Student: The target is a putative pre-16S rRNA nuclease from the Terrabacteria group, possibly just one domain of it.

Target sequence: MIYLGLDLGSKTLGISISDRTSTIATSLDVIRYKDYDDLLESLSKIVIERKVDSFVLGNPINLDGSLSKRSEETFKFKKLLEEKFSKDVYMQDERLSTVEAERILISNDTKRKNRKKVIDKVAATIILQGYLDRSNNEK

Starting minibinder: SLDAVARMFLRGFFAAAREHERQGREPDERRMTRIMFEKMFLAWDAEERGDDAEVERYFQEFLRAIQ

A model of the two together, with the target as the first chain:
């Protein structure tokens, strides 16, 4: 089963992908977007090309553990993915909120902004690998 | 490359998280992620200078800090 791991940022989507055995997550790409319609269209190309079976979407919680505005937006995106692709979307908590905070700090540092693509892919890989490890340990 | 350094740090991150769980410890992902990015940025600076020894040093500092 091939999973696509997703890290939804405010202007970018970090993307990771699993192998066919659902064991190892690797960084795939980053999509810059202005609206969800363009984002879903770009995702559609990846889903078809890579034969993606399911999604793992990071759920960013505030540092104090409360639901964030970003968590609410992430749940809206989950619904859009389910409607567009008719595929399961699994939520993976908490690893994303810490990476999200670091990403915001870094995006304001002109010395380091050229590293943003790799950071976004790292975030998506952390999300997907965490899900895969938990799923495999429950067997 | 920047991607290669990131892959190395990610492997270390996941290995530590799995070891914590094997030991019955809940991995502190927030702290581990913060340390990872701090050391990874320094390692990326070293990588851009071609200083492989310094890349390795920052990676080992990272592993030590999250073990």
């Amino acid at each position: 089963m091939i999973y696509l791991g997703l890290d939804l940022g405010s202007k970018t989507l970090g993307i990771s992908i699993s192998d066919r055995t659902s064991t190892i997550a690797t960084s795939l790409d980053v999509i810059r977007y202005k609206d969800y319609d363009d984002l879903l269209e770009s995702l559609s190309k990846i889903v078809i090309e890579r034969k993606v079976d399911s999604f793992v979407l990071g759920n960013p919680i505030n540092l104090d553990g409360s639901l964030s505005k970003r968590s609410e937006e992430t749940f809206k995106f989950k619904k859009l993915l389910e409607e567009k692709f008719s595929k399961d979307v699994y939520m993976q908590d908490e690893r994303l909120s810490t990476v999200e905070a670091e990403r915001i700090l870094i995006s304001n540092d002109t010395k380091r902004k050229n590293r943003k693509k790799v950071i976004d892919k790292v975030a998506a890989t952390i999300i997907l690998q965490g899900y895969l490890d938990r799923s495999n340990n429950e067997k | 490359s920047l991607d290669a350094v990131a892959r190395m740090f990610l492997r270390g991150f996941f290995a530590a998280a799995r070891e914590h769980e094997r030991q019955g410890r809940e991995p502190d992902e927030r702290r581990m992620t913060r340390i990872m990015f701090e050391k990874m940025f320094l390692a990326w600076d070293a990588e851009e200078r071609g200083d492989d020894a310094e890349v390795e040093r920052y990676f080992q500092e990272f592993l030590r800090a999250i073990q």

Tutor: The structures are all computed, and every verdict on binding is a prediction from a modelled interface rather than a measurement.

Student: What happens with Thr33→Ile in the binder?

Tutor: Predicted binding is stronger. Thr33, in the binder's second helix, has no lasting contact with the target, whereas isoleucine rests against target Ile126. Trading a hydroxyl for more hydrocarbon probably suits that nonpolar neighbour. This mutant becomes the template for further substitutions.

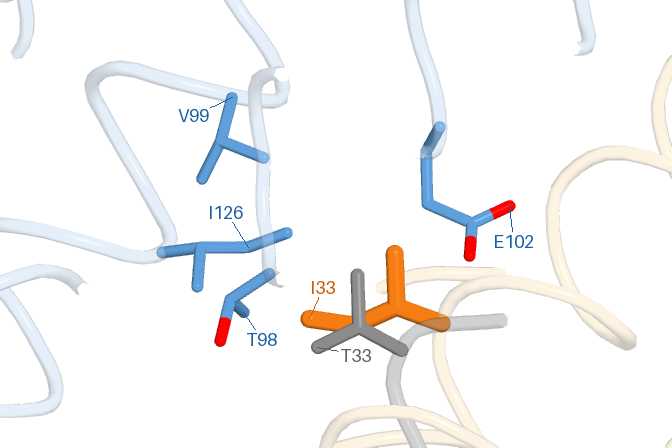
Thr33→Ile, with the old side chain gray, the new one orange, and target Thr98, Val99, Glu102 and Ile126 blue. These views use one predicted model apiece and draw its polar contacts as dashes; a bond that most other predictions lack is treated as absent in the text.

Student: How about Phe14→Met with Asp45→Tyr?

Tutor: Predicted affinity falls sharply, and the mutant has no reliable placement on the target. In the template, Phe14 in the first helix lies against target Thr125, Ile126 and Gln129, while Asp45 in the second forms salt bridges with target Lys111 and Arg115. Losing either the ring or the charge could be responsible. The template stays.

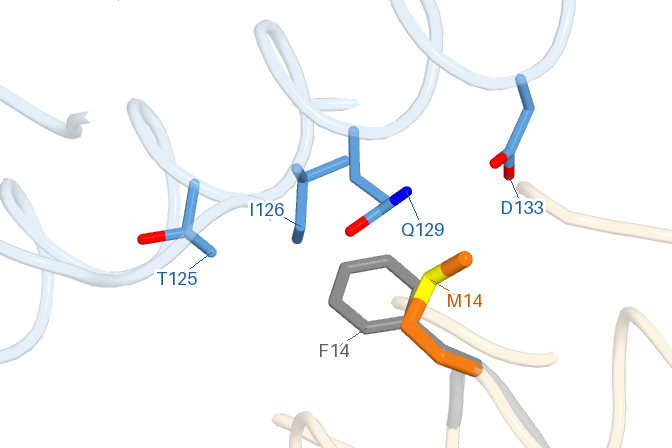
Phe14→Met, laid onto the template's pose, with target Thr125, Ile126, Gln129 and Asp133.

Student: And Ala6→Leu, Glu29→Arg and Glu48→Ile together?

Tutor: Predicted binding is much weaker, again without a trustworthy pose, so none is kept. Binder Ala6, in the first helix, only grazes target Val118 and Val122, and Glu29 in the second has no regular partner. Binder Glu48 pairs with target Lys111 and Arg115, which isoleucine cannot do, though its share of the blame is unknown.

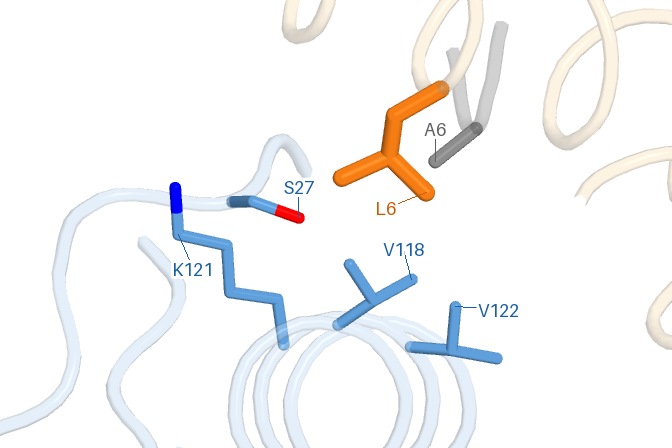
Ala6→Leu near target Ser27, Val118, Lys121 and Val122.

Student: What does Phe14→Trp with Glu48→Gln do?

Tutor: Predicted affinity drops steeply, and the template is retained. The binding pose is too uncertain to give new contacts. Tryptophan may be too bulky for phenylalanine's place by target Thr125, Ile126 and Gln129. Glutamine has roughly glutamate's shape but lacks the charge for salt bridges with target Lys111 and Arg115.

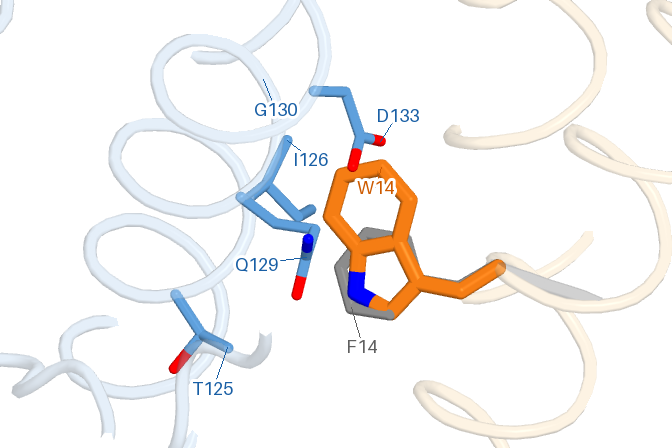
Phe14→Trp, superimposed on the template's pose, with target Thr125, Ile126, Gln129, Gly130 and Asp133.

Student: What about Asp3→Glu, Ile33→Leu and Arg34→His?

Tutor: The prediction is far weaker binding, with no dependable pose, and the mutant is dropped. Binder Asp3, near the start of the first helix, forms a salt bridge with target Lys121. Binder Ile33 touches target Ile126, and Arg34 beside it has no stable contact. Glutamate and leucine preserve the chemistry but change reach or branching, and these contacts don't reveal which substitution matters.

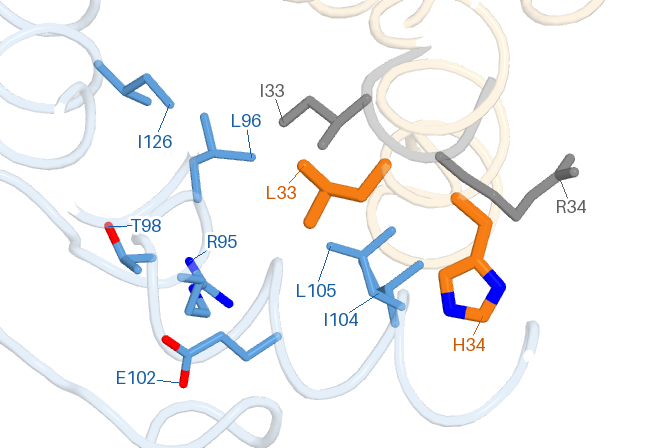
Ile33→Leu and Arg34→His, with target residues including Leu96, Thr98, Glu102 and Ile126.

Student: How does Glu21→Arg with Trp44→Phe fare?

Tutor: Predicted affinity rises. In the binder's first helix, Glu21 brushes target Asn137, while the arginine lightly touches target Asp133, whose charge complements its own. In the second helix, Phe44 keeps tryptophan's packing against target Arg115 and Val118 but gives up Ile119. Either the charge reversal or the smaller ring might help, and both enter the template.

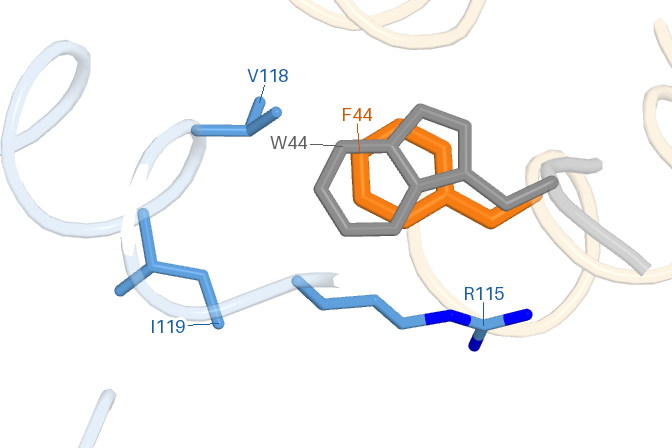
Trp44→Phe beside target Arg115, Val118 and Ile119.

Student: What comes of Phe13→Leu, Phe37→Tyr and Phe41→Trp?

Tutor: Predicted binding strengthens. In the first helix, Leu13 reaches target Ile126, where phenylalanine had no consistent contact. In the second, Tyr37 keeps the old ring's contacts with target Ile119 and Val122 and adds Glu100, Ala101 and Ile126. Binder Phe41 lay against target Ile119 alone; Trp41 also meets target Ile104, Leu105, Asn108 and Arg115, with hydrogen bonds to Asn108 and, through backbone, to Arg115.

Elsewhere, binder Ile33 gains target Glu100 and binder Met40 gains target Val122, while binder Arg30 leaves target Leu63. Rings bearing a polar group plausibly suit this mixed polar and nonpolar surface, but the credit belongs to the set, which is carried forward whole.

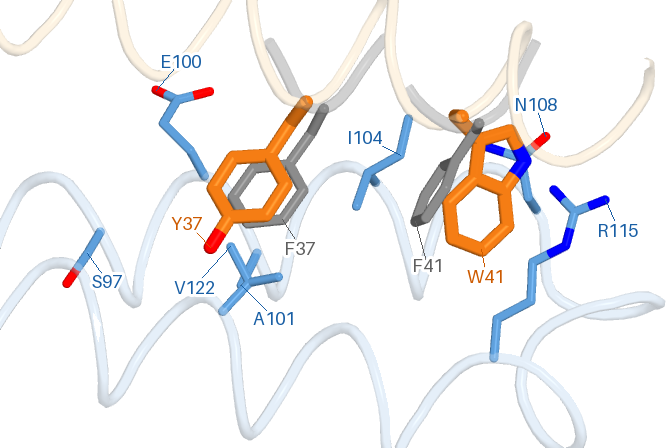
Phe37→Tyr and Phe41→Trp among target Ser97, Glu100, Ala101, Ile104, Asn108, Arg115 and Val122.

Student: And Asp3→Asn, Phe14→Met and Arg21→Lys?

Tutor: Predicted affinity falls a long way, and no convincing pose emerges. The template, which stays, has salt bridges from Asp3 to target Lys121 and now from Arg21 to target Asp133. Asparagine removes the first charge, lysine alters the second one's geometry, and methionine removes the ring lying on target Thr125, Ile126 and Gln129. Every mutant changing Phe14 so far has suffered, though always with other substitutions present.

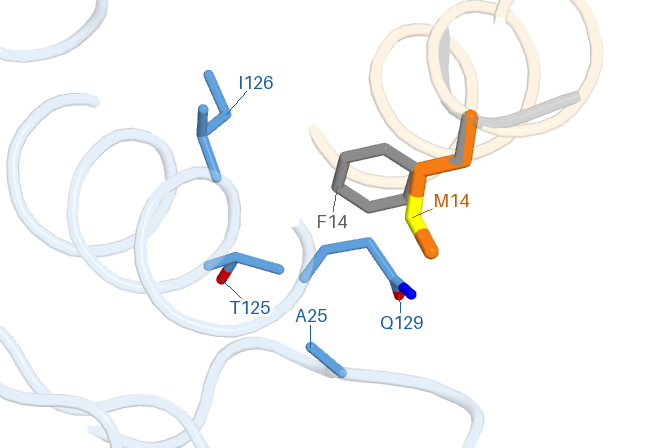
Phe14→Met, overlaid on the template's pose, with target Ala25, Thr125, Ile126 and Gln129.

Student: What does Tyr37→Ala do alone?

Tutor: Predicted binding is weaker, so tyrosine stays. Alanine holds none of the ring's contacts with target Glu100, Ala101, Ile119, Val122 and Ile126. Binder Leu13, Ile33 and Asp45 also lose target Ile126, Glu100 and Lys111, respectively. This suggests that the ring both fills space and helps seat the rest of the binder.

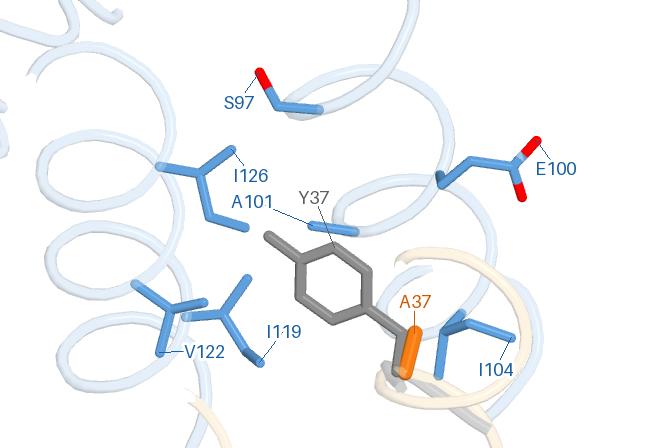
Tyr37→Ala, with target residues including Glu100, Ala101, Ile119, Val122 and Ile126.

Student: How about Arg31→Glu, Trp41→Leu and Glu48→Asp, all in the second helix?

Tutor: Predicted affinity is much lower, and the mutant is set aside. Binder position 31 has no persistent contact either way, and Asp48 keeps the salt bridge with target Arg115. Leu41 cannot make tryptophan's hydrogen bonds and only skims target Leu105, Arg115 and Ile119. Binder Ile33, Tyr37 and Asp45 lose target Glu100, Ile119 and Lys111, respectively, so the loosening seems to extend along the helix.

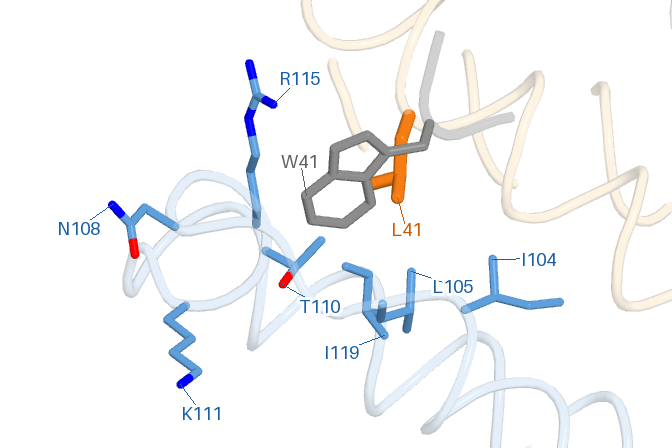
Trp41→Leu, with target residues including Ile104, Leu105, Asn108, Arg115 and Ile119.

Student: Suppose Trp41→Leu and Glu48→Asp come with Asp3→Glu instead?

Tutor: Predicted binding weakens, though less severely, and the template is unchanged. Binder Glu3 still pairs with target Lys121, and Asp48 with target Arg115, while Leu41 makes only glancing contact with target Arg115 and Ile119. The lost packing is the visible change, but the shorter acid at 48 could matter too.

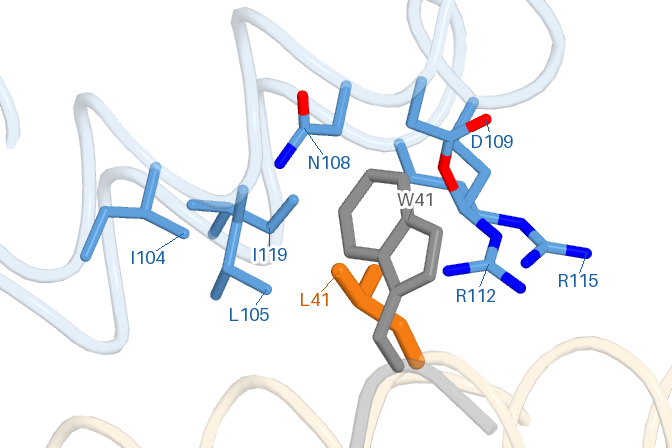
Trp41→Leu near target residues including Ile104, Leu105, Asn108, Arg115 and Ile119.

Student: What about Phe44→Trp with Glu48→Asp?

Tutor: Predicted affinity falls heavily, so neither is adopted. Locally the contacts grow: Trp44 regains target Ile119, and Asp48 pairs with target Lys111 as well as Arg115. Farther off, binder Ile33 and Tyr37 lose target Glu100, and binder Arg30 moves from target Leu96 to Leu63. Perhaps gripping one end of the second helix differently shifts the other.

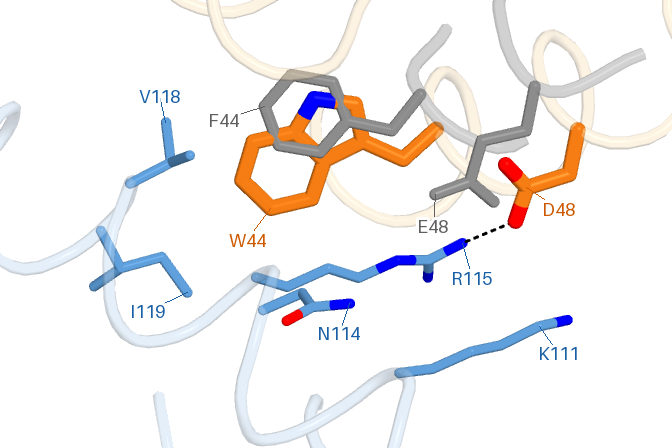
Phe44→Trp and Glu48→Asp with target Lys111, Asn114, Arg115, Val118 and Ile119.

Student: And Val5→Ile?

Tutor: Predicted binding is about the same. Neither side chain at this position in the first helix engages the target, so the extra carbon apparently has nothing to offer. The template keeps valine.

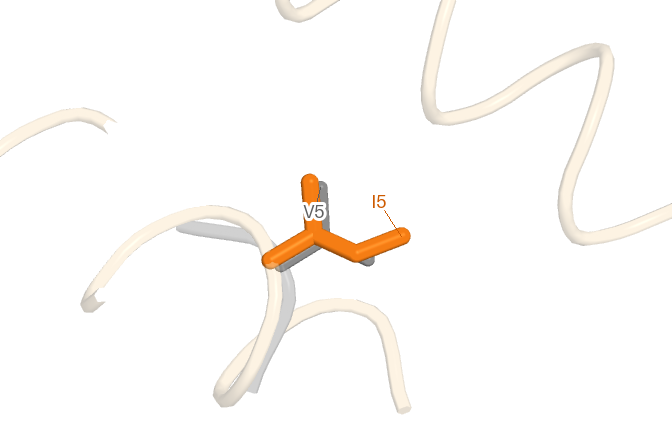
Val5→Ile, with no target residue near enough to draw.

Student: What happens with Ala6→Val, Tyr37→Glu and Asp45→Leu?

Tutor: Predicted binding is far weaker, with no credible placement, and the template stands. Glutamate puts a negative charge where the binder's ring met target Glu100 and several nonpolar residues. Leucine cannot replace Asp45's salt bridges with target Lys111 and Arg115, and valine adds bulk near target Val118 and Val122. Any of these could contribute.

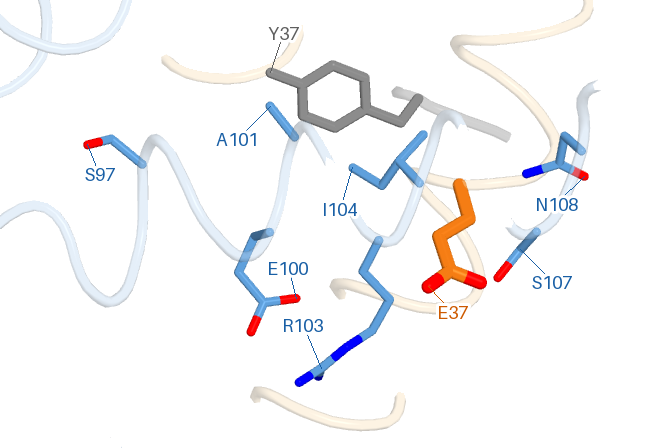
Tyr37→Glu, with target residues including Ser97, Glu100, Ala101, Arg103 and Ile104.

Student: What does Trp41→Asn do by itself?

Tutor: Predicted affinity is essentially unchanged, and tryptophan remains in the template. Asn41 hydrogen-bonds to target Arg115 but gives up the broad packing and the bond to target Asn108. Binder Ile33 and Asp45 also lose target Glu100 and Lys111, respectively. The contacts don't explain why this costs so little. A hydrogen bond, which leucine's side chain cannot supply, may matter more here than bulk.

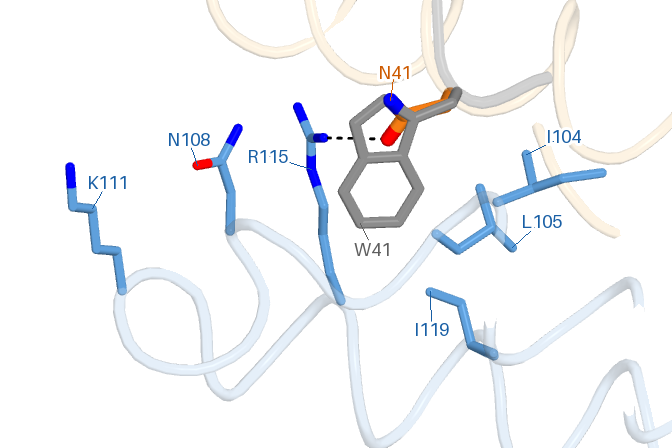
Trp41→Asn with target Ile104, Leu105, Asn108, Lys111, Arg115 and Ile119.

Student: How does Met36→Ala fare?

Tutor: Predicted affinity plunges, so methionine stays. Met36, in the second helix, has only marginal contact with target Val122 and Ile126, and alanine loses that. More broadly, binder Ile33, Arg34 and Tyr37 all leave target Glu100. Binder Tyr37 picks up target Glu102, binder Phe44 picks up target Ile119, and binder Glu29 comes close to the like-charged target Asp133. Methionine probably supports the arrangement of its neighbours.

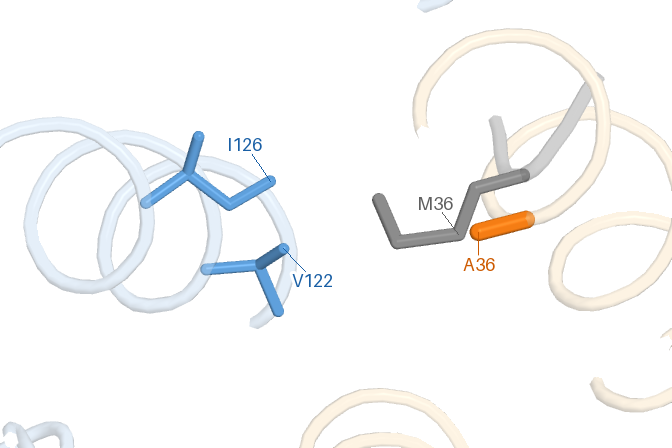
Met36→Ala beside target Val122 and Ile126.

Student: And Ala6→Leu, Ile33→Pro and Phe44→Leu?

Tutor: Predicted binding is much weaker, and the mutant is discarded. Leu6 fits more closely against target Val118 and Val122, but Pro33 loses target Glu100 and Ile126, and Leu44 retains only target Arg115. Binder Arg34 and Tyr37 also lose target Glu100, and binder Trp41 loses target Ile104. Proline lacks the backbone hydrogen a helix relies on, making it a likely, though unproven, cause.

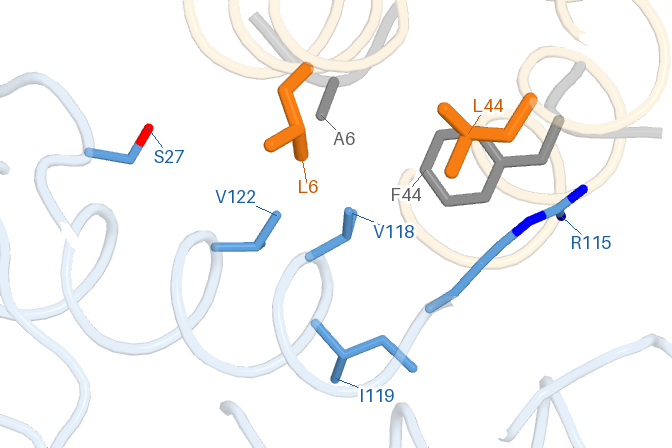
Ala6→Leu and Phe44→Leu with target Ser27, Arg115, Val118, Ile119 and Val122.

Student: What about Glu29→Gln?

Tutor: Predicted affinity holds roughly level. Glutamine just reaches target Leu96, where glutamate had no settled contact, and binder Arg30 gains a salt bridge with target Glu100. Those additions bring no clear benefit, so the template keeps glutamate.

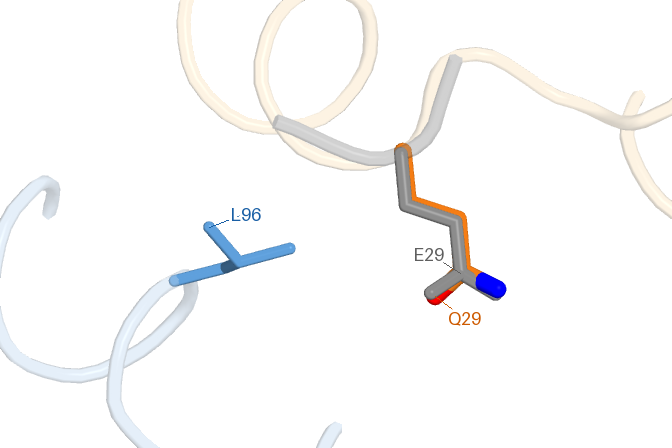
Glu29→Gln near target Leu96.

Student: What comes of Asp3→Glu, Arg34→Ile and Tyr37→Trp?

Tutor: Predicted affinity falls, and the template is kept. Glu3 preserves the salt bridge with target Lys121. Ile34 still touches target Glu100 and removes a positive charge near target Arg103, but Trp37 loses Glu100 while keeping tyrosine's other partners. Binder Leu13 and Phe14 leave target Ile126, and binder Ile33 leaves Glu100. Binder Leu2 and Arg21 gain packing on target Arg115 and Asp133, respectively, while binder Glu29 approaches that same aspartate's like charge. The larger ring may displace its neighbours, though it isn't tested alone.

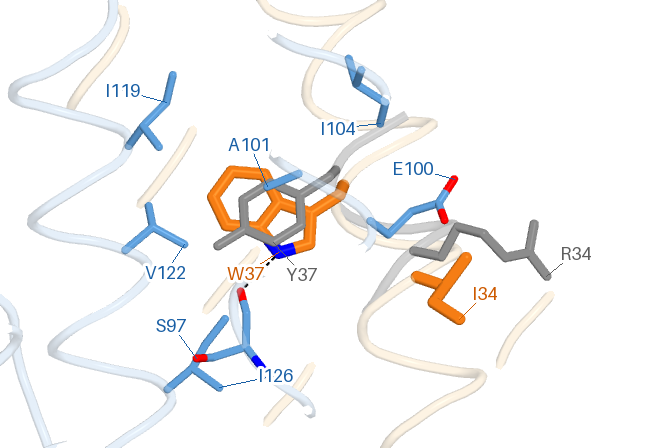
Tyr37→Trp and Arg34→Ile, with target residues including Glu100, Ala101, Ile119, Val122 and Ile126.

Student: Which design is best overall?

Tutor: The one carrying Phe13→Leu, Glu21→Arg, Thr33→Ile, Phe37→Tyr, Phe41→Trp and Trp44→Phe. Its predicted binding is far stronger than the starting design's, and its interface is modelled with confidence.

Final sequence: SLDAVARMFLRGLFAAAREHRRQGREPDERRMIRIMYEKMWLAFDAEERGDDAEVERYFQEFLRAIQ

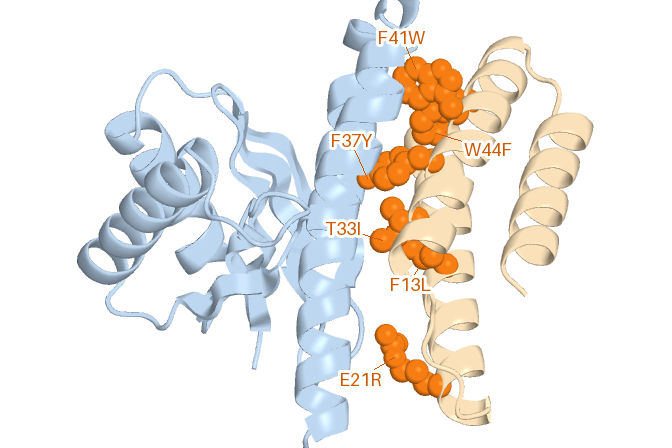
The whole final complex, with the target pale blue, the binder pale orange, and side chains that differ from the start as orange spheres.

Student: So what does this target want from a binder?

Tutor: The predictions favor nonpolar packing along the target helix bearing Val118, Ile119, Val122 and Ile126. Binder Leu10, Leu13, Phe14, Ile33, Tyr37, Met40 and Phe44 supply it. Single substitutions give the clearest support for isoleucine over threonine at 33, and for methionine at 36 and tyrosine at 37 over alanine. At binder position 41, near target Arg115, a side chain that can hydrogen-bond appears suitable, with tryptophan and asparagine doing about equally well.

Around that core, the favored design matches charges: binder Asp3 with target Lys121, Arg21 with target Asp133, and Asp45 and Glu48 with the target's Lys111 and Arg115 patch. The predictions discourage trimming positions 36 or 37 to alanine. Less certainly, since these changes come in combinations, they also discourage replacing Phe14, neutralising those acids, shortening Glu48, and placing proline at 33, leucine at 41, or tryptophan at 37 or 44.